# Design review: a nanobody against an ArsR family regulator

The starting design was a nanobody (VHH) that set all three CDRs against a largely helical patch on an ArsR family transcriptional regulator from the Terrabacteria group. All structures and binding effects described here came from computation, not measurement.

Target: MTAQLELVETFAALGDPVRQLIVERLAEGDATVNELAALFPISLQAVSRHIKVLEAAGVVSRSRVAQSRPVHLEAASLIRTADWLEAHRLRLESRYERLDAVLEELKES

Starting design: QLQLVESGGGLVQAGGSMRLSCAASRNFGKDSRGWHRQAPGKQRELVAKILRLLTGYADSVKGRFTISRDNTKNTVYLQMNSLKVEDTAVYYCAAHIFSTGALYWGQGTQVTVSS

Predicted starting complex, target first:
Amino acid sequence: MTAQLELVETFAALGDPVRQLIVERLAEGDATVNELAALFPISLQAVSRHIKVLEAAGVVSRSRVAQSRPVHLEAASLIRTADWLEAHRLRLESRYERLDAVLEELKES
Amino acid sequence: QLQLVESGGGLVQAGGSMRLSCAASRNFGKDSRGWHRQAPGKQRELVAKILRLLTGYADSVKGRFTISRDNTKNTVYLQMNSLKVEDTAVYYCAAHIFSTGALYWGQGTQVTVSS
Repeated sequence: MTAQLELVETFAALGDPVRQLIVERLAEGDATVNELAALFPISLQAVSRHIKVLEAAGVVSRSRVAQSRPVHLEAASLIRTADWLEAHRLRLESRYERLDAVLEELKES
Repeated sequence: QLQLVESGGGLVQAGGSMRLSCAASRNFGKDSRGWHRQAPGKQRELVAKILRLLTGYADSVKGRFTISRDNTKNTVYLQMNSLKVEDTAVYYCAAHIFSTGALYWGQGTQVTVSS
């Protein structure tokens, strides 16, 4: 899978309001599927399916701690999407800075 | 210090309507709010739940009950229409704190549906 396709998969996984709320919760710390399901107005099975989508995209991971399988938010997977967004924001800011400089020169002429 | 207070319960004829309210003593921040009910001799069961714009209902009440919230009043509502005798129970509101999963319950309000 190319880096471009991995980025698209990450954005697709995050393009759902339930999955966004799951990520928001996991940013506070690990949680089991049961703990997540207690917060949501959907079935345990539906929450589990959302976790599988996030896991397949590399956004979360599962581990085994004693008898539990907590879900963990993977910062490394999210860094790629954040870097992509930041790079485009910086490119836009640079365009505005060049425009401001041109406009300032015109005012002084 | 977090307190949930239910109101709006009472006696209603079958086929009638009733609205329950659950006021929180203060703003919890982000939370999942819900209604549960417990009939005599039965286990407490989930009736409805709301998290942000997401809502969900028990199969037995779908199409008849509506959960909603007013964040400016820290209050959650349960509109119950087409009430049946089987809906008779003590109704409890609940709040799960989003970040911790901590669970808080109200004291309950009796709903009695007469035939």

Residues are numbered sequentially along each chain, not by an antibody scheme. In CDR2, binder L51 and L54 covered a hydrophobic surface formed by target V18, L21, F40 and P41. Binder K30 and R52 made salt bridges with target E24, while binder S32 and K49 hydrogen-bonded to the target backbone at L39 and A38, respectively. From CDR3, H96 lay on target A38 and L39, F98 sat among target L21, E24, R25 and L39, and S99 met target E28.

Each design was compared with the working design, the best one up to that point.

## 1. S32G/L51I

If S32G/L51I were made, binding would probably be severely compromised. Binder S32 had packed against target L39 and bonded to its backbone, and binder L51 had rested on target L21 and F40. No reliable pose emerged. Glycine lacks the hydroxyl and isoleucine branches closer to the backbone, so either replacement could have disturbed the fit.

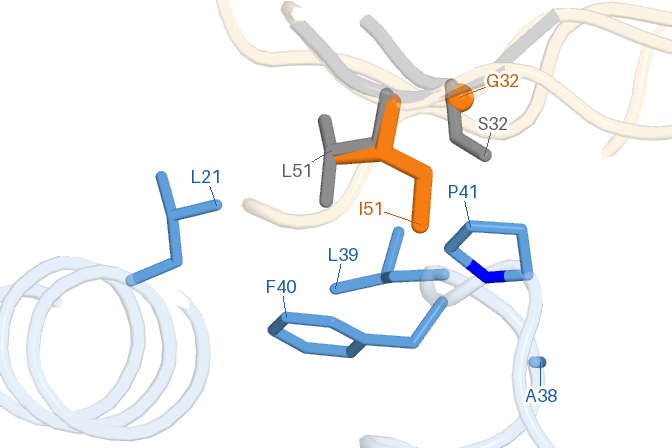
S32G/L51I overlaid on the earlier pose, with old side chains gray, new ones orange, and target L21, A38, L39, F40 and P41 blue. Here and below, any dashes link polar atoms that lie close in one sampled model; only those that persist from model to model count as bonds in the text.

## 2. I50L/L54D

In silico, I50L/L54D lowered affinity sharply. Binder I50 had made no stable target contact, whereas L54 had covered target V18, L21 and P41. The variant could not be placed with confidence. The cost of burying aspartate's charge on that nonpolar surface seemed the likelier cause, though neither replacement was tried alone.

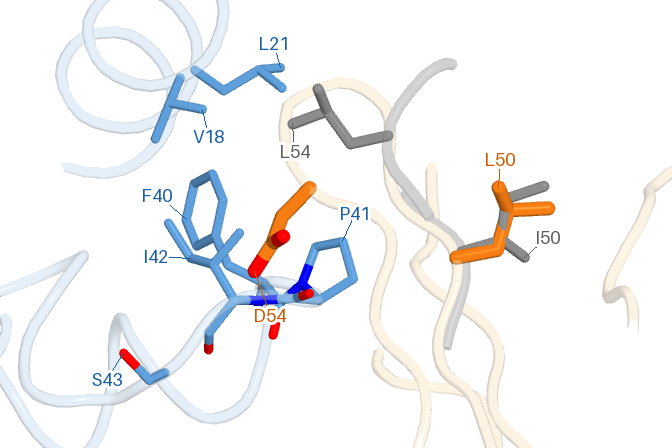
I50L/L54D overlaid on the earlier pose, near target V18, L21, F40 and P41.

## 3. L54V/T55L

With L54V/T55L, the binder was predicted to bind about equally well, and the working design stayed unchanged. The shorter V54 kept target V18 and P41 but lost L21, while binder position 55 still only grazed target P41. Binder F98 also lost target L21, and binder S99 lost target E28. The contacts did not explain why these losses cost so little.

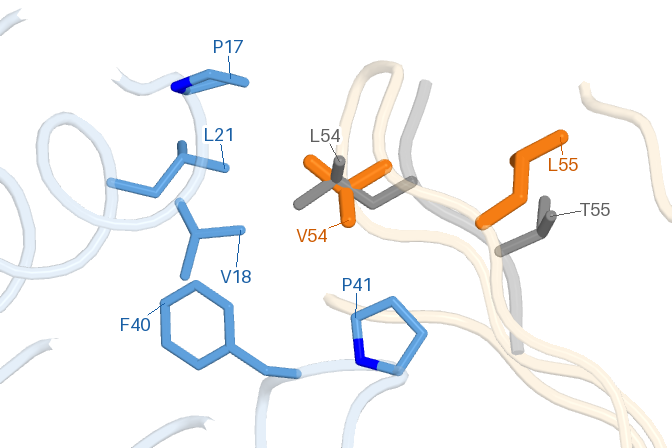
L54V/T55L beside target P17, V18, L21, F40 and P41.

## 4. R52H/F98K

Making R52H/F98K would probably weaken binding greatly. Binder R52 had lain against target L21 and paired with E24, and binder F98 had filled the space among target L21, E24, R25 and L39. No dependable pose was found. Histidine is shorter than arginine and mostly neutral, and lysine would bring positive charge near target R25, so both were plausible liabilities.

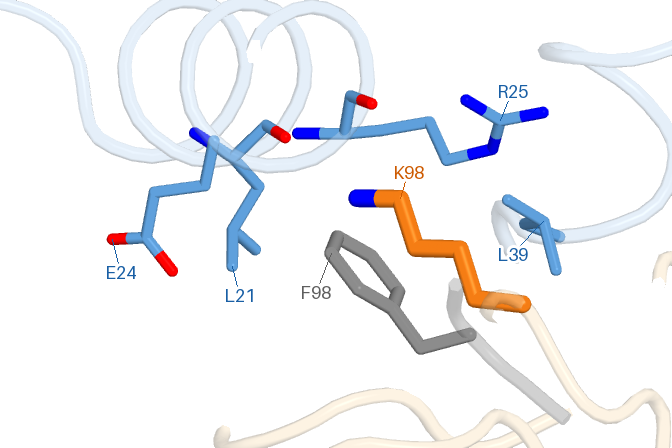
F98K overlaid on the earlier pose, among target L21, E24, R25 and L39.

## 5. F98L/S99E

F98L/S99E greatly reduced the computed affinity. Binder F98 had offered a broad ring to the target helices, with S99 against target E28; the variant's placement was uncertain. Leucine may have underfilled the ring's site, glutamate may have been repelled by target E28, or both.

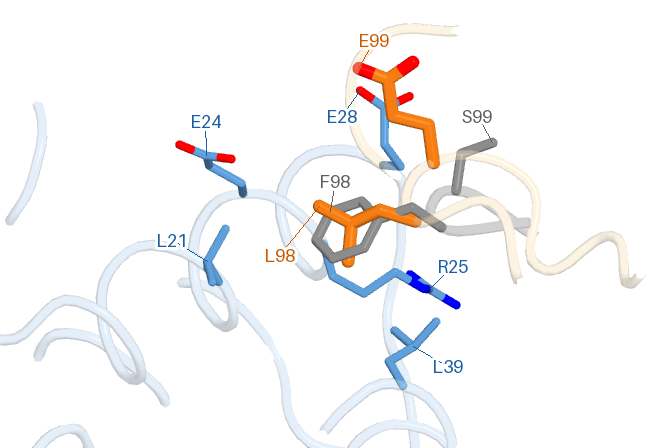
F98L/S99E with target L21, E24, R25, E28 and L39.

## 6. S32G/G56S

With S32G/G56S, the binder was expected to bind worse. Binder S32 had bonded to the backbone of target L39, while binder G56 had only brushed target P41. No trustworthy pose resulted. A second setback involving S32G suggested that the serine mattered, although its removal was never isolated.

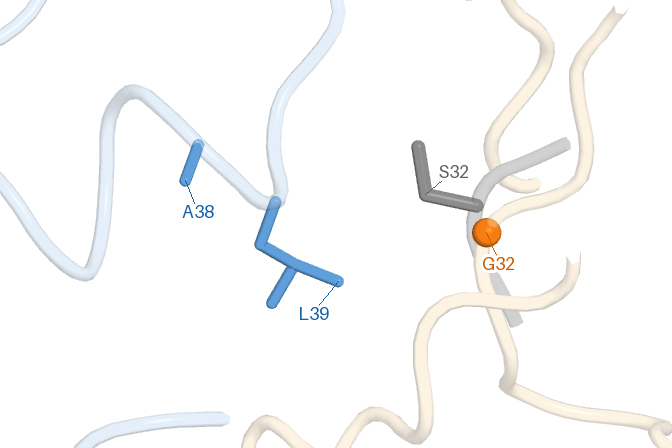
S32G next to target A38 and L39.

## 7. K30Y/R52F

Had K30Y/R52F been made, binding would probably have suffered badly. Both original binder residues had formed salt bridges with target E24, and the variant had no well-defined pose. Aromatic rings can supply packing but no positive charge, so the pair likely left that glutamate without a partner.

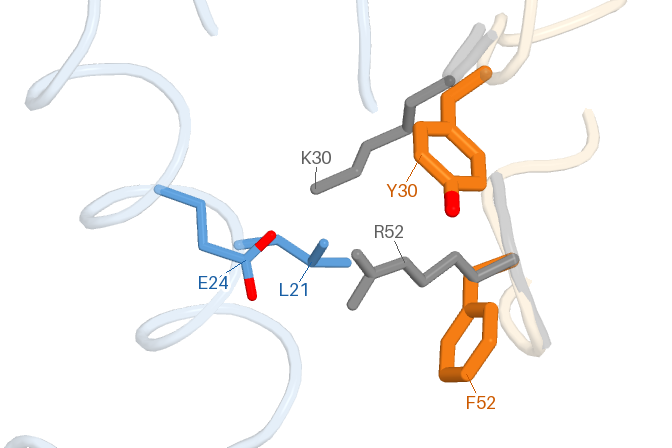
K30Y/R52F overlaid on the earlier pose, beside target L21 and E24.

## 8. R52K/F98Y

In silico, R52K/F98Y cut affinity steeply. Binder R52 and F98 had both touched target L21 and E24, and the new contacts could not be reliably assigned. Lysine keeps the charge but lacks arginine's flat guanidinium group, while tyrosine adds a hydroxyl that needs room and a partner. At least one position apparently required more than similar chemistry.

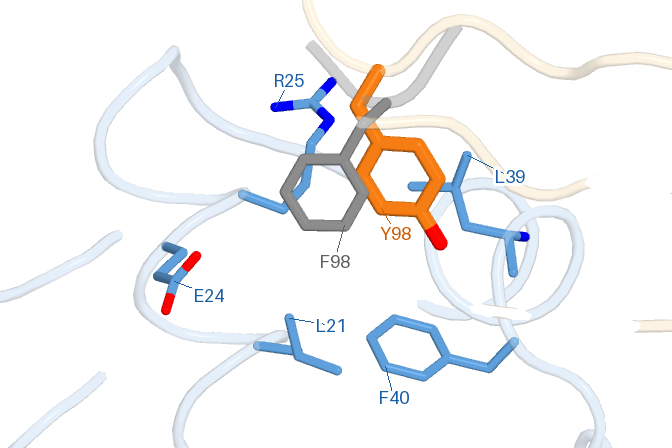
F98Y overlaid on the earlier pose, among target L21, E24, R25, L39 and F40.

## 9. T55I/H96T

With T55I/H96T, the binder was predicted to bind better, and this became the working design. Binder I55 only skimmed target P41, as threonine had. The smaller T96 kept target L39 but gave up A38. Elsewhere, binder K49 gained target F40 and binder L51 gained target L39. Removing the histidine ring may have let the loops settle closer, but the credit could not be divided between the replacements.

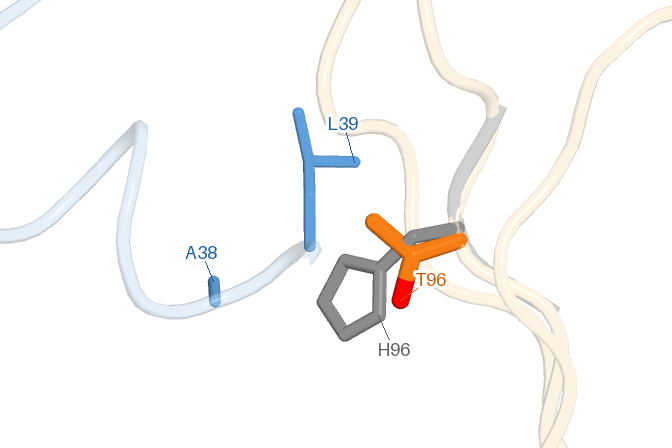
H96T beside target A38 and L39.

## 10. K49Y/R52N

If K49Y/R52N were made, binding would probably be much poorer. Binder K49 had bonded to the backbone of target A38 and leaned on F40 and P41, while binder R52 had paired with target E24. No convincing pose was obtained. Losing two long, positive side chains plausibly removed both polar anchors.

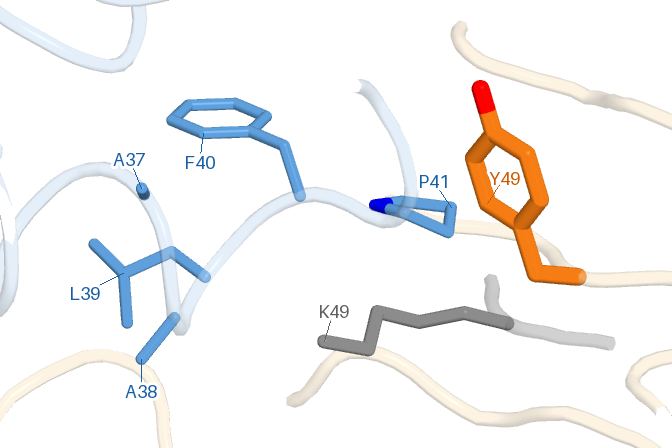
K49Y alongside target A37 through P41.

## 11. L53V

L53V left the computed affinity essentially unaltered and was not carried forward. Neither leucine nor valine at binder position 53 held a lasting target contact, which probably explained the tolerance despite its place between two interface residues.

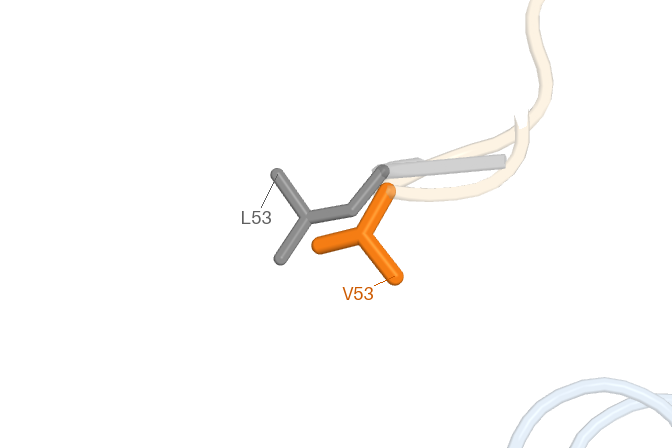
L53V, with no target residue near enough to be drawn.

## 12. T96I

With T96I, the binder was predicted to bind far better, and the replacement joined the working design. Binder T96 had reached only target L39, whereas I96 packed against both A38 and L39. Isoleucine keeps threonine's branching but trades the hydroxyl for a larger hydrocarbon group. Since histidine had also touched both residues, the advantage probably lay in nonpolar character and shape more than in reach.

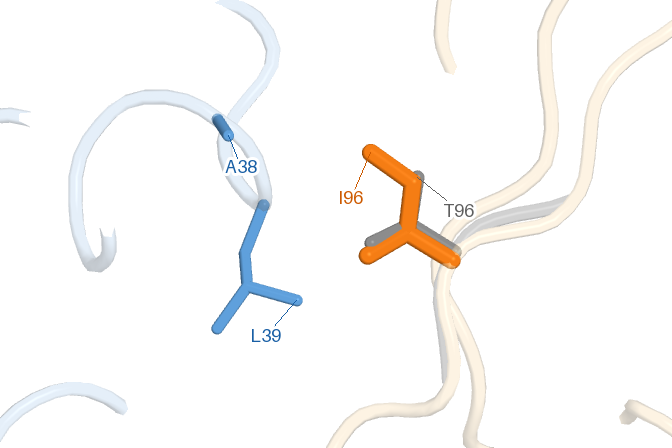
T96I against target A38 and L39.

## 13. K49W

Introducing K49W would probably impair binding severely. Binder K49 had run along target F40 and P41 and donated a hydrogen bond to the A38 backbone. The variant gave no credible pose. This single replacement showed that the position was sensitive, perhaps because a rigid indole could neither fit the space nor reproduce that bond.

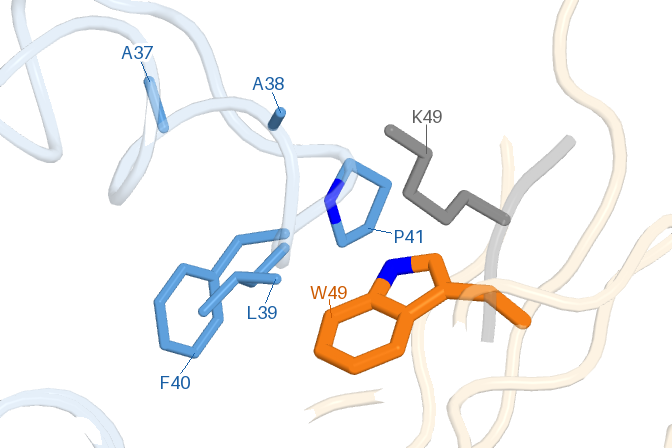
K49W near target A37 through P41.

## 14. G29S/R33V

In silico, G29S/R33V raised affinity, and both replacements entered the working design. Neither CDR1 position had a persistent target contact before or after, so the contacts did not explain the gain. An indirect effect on loop shape was possible, from either replacement or both.

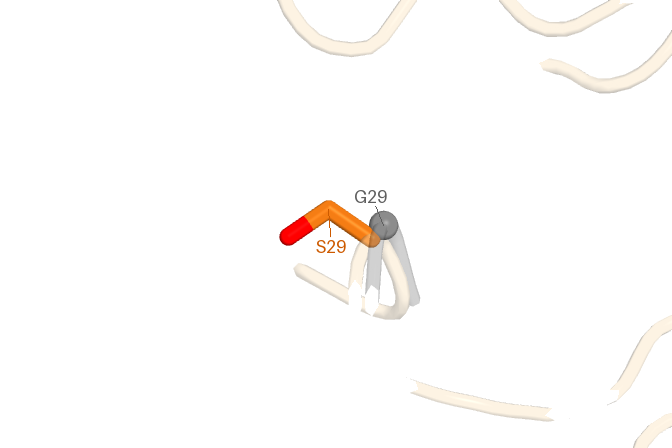
G29S, with no target residue close enough to appear.

## 15. L51W

With L51W, the binder was expected to bind far worse. Binder W51 touched target L21, L39 and F40, just as leucine had. However, binder L54 lost target V18, and binder F98 lost target L21 and L39 while picking up E28. The larger ring seemed to keep its own contacts by pushing its neighbours off the hydrophobic surface.

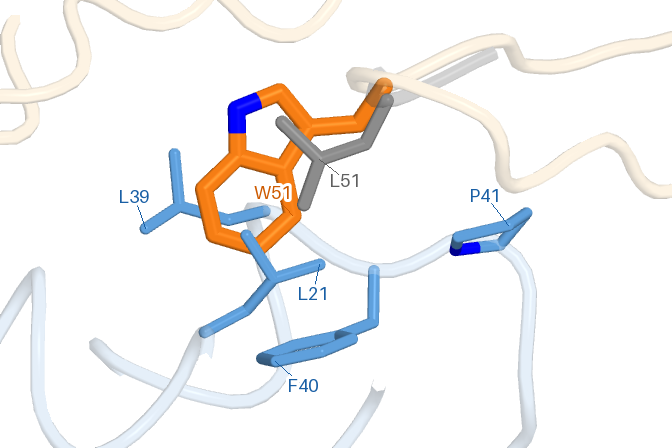
L51W among target L21, L39, F40 and P41.

## 16. K49L/G56F

If K49L/G56F were made, binding would probably fall steeply. Binder K49 had bonded to the backbone of target A38 and lain against P41, which binder G56 scarcely reached. The resulting pose was unreliable. Leucine's side chain cannot make that bond, and phenylalanine may have crowded target P41 or strained the loop.

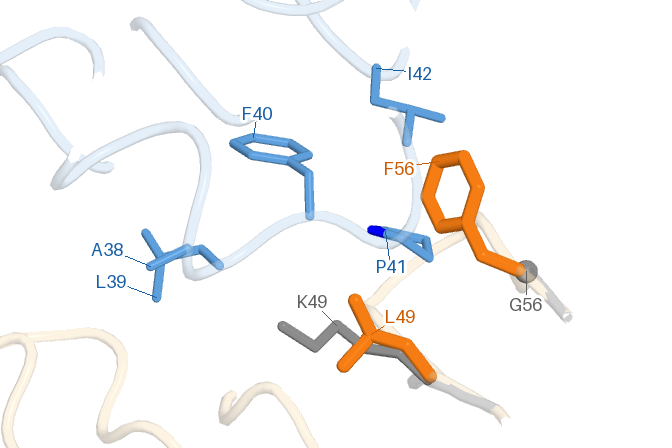
K49L/G56F overlaid on the earlier pose, along target A38 through I42.

## The final design and what the target wants

Design 14 was the best overall. It carried G29S/R33V/T55I/H96I relative to the start and was predicted to bind far better, with a confidently modelled interface.

Final design: QLQLVESGGGLVQAGGSMRLSCAASRNFSKDSVGWHRQAPGKQRELVAKILRLLIGYADSVKGRFTISRDNTKNTVYLQMNSLKVEDTAVYYCAAIIFSTGALYWGQGTQVTVSS

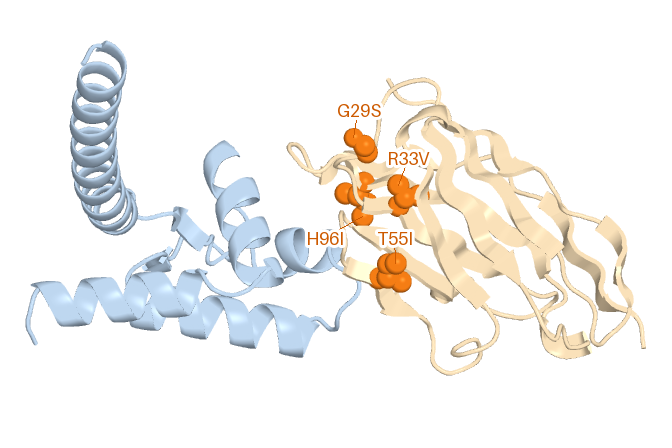
The whole final complex, with the target pale blue, the binder pale orange and side chains that differ from the start as orange spheres.

The predictions favored closely fitted nonpolar side chains over target V18, L21 and A38 through P41: leucine at binder position 51, leucine or possibly valine at 54, isoleucine at 96 and phenylalanine at 98. Isoleucine at 96 gave the only gain traceable to a single replacement.

Around that core, they favored keeping binder R52 opposite target E24, and binder S32 and K49 as hydrogen-bond partners for the target backbone. The evidence for S32, R52, L54 and F98 came only from paired replacements. Binder K30 was retained, but its salt bridge was not among the final contacts.

The predictions disfavored tryptophan at binder positions 49 and 51, along with designs that put charge at 54 or 98 or removed the polar anchors. Even conservative pairs fared poorly when they involved binder positions 51, 52 or 98. There was more latitude at binder positions 29, 33, 53 and 55, which made little or no contact with the target.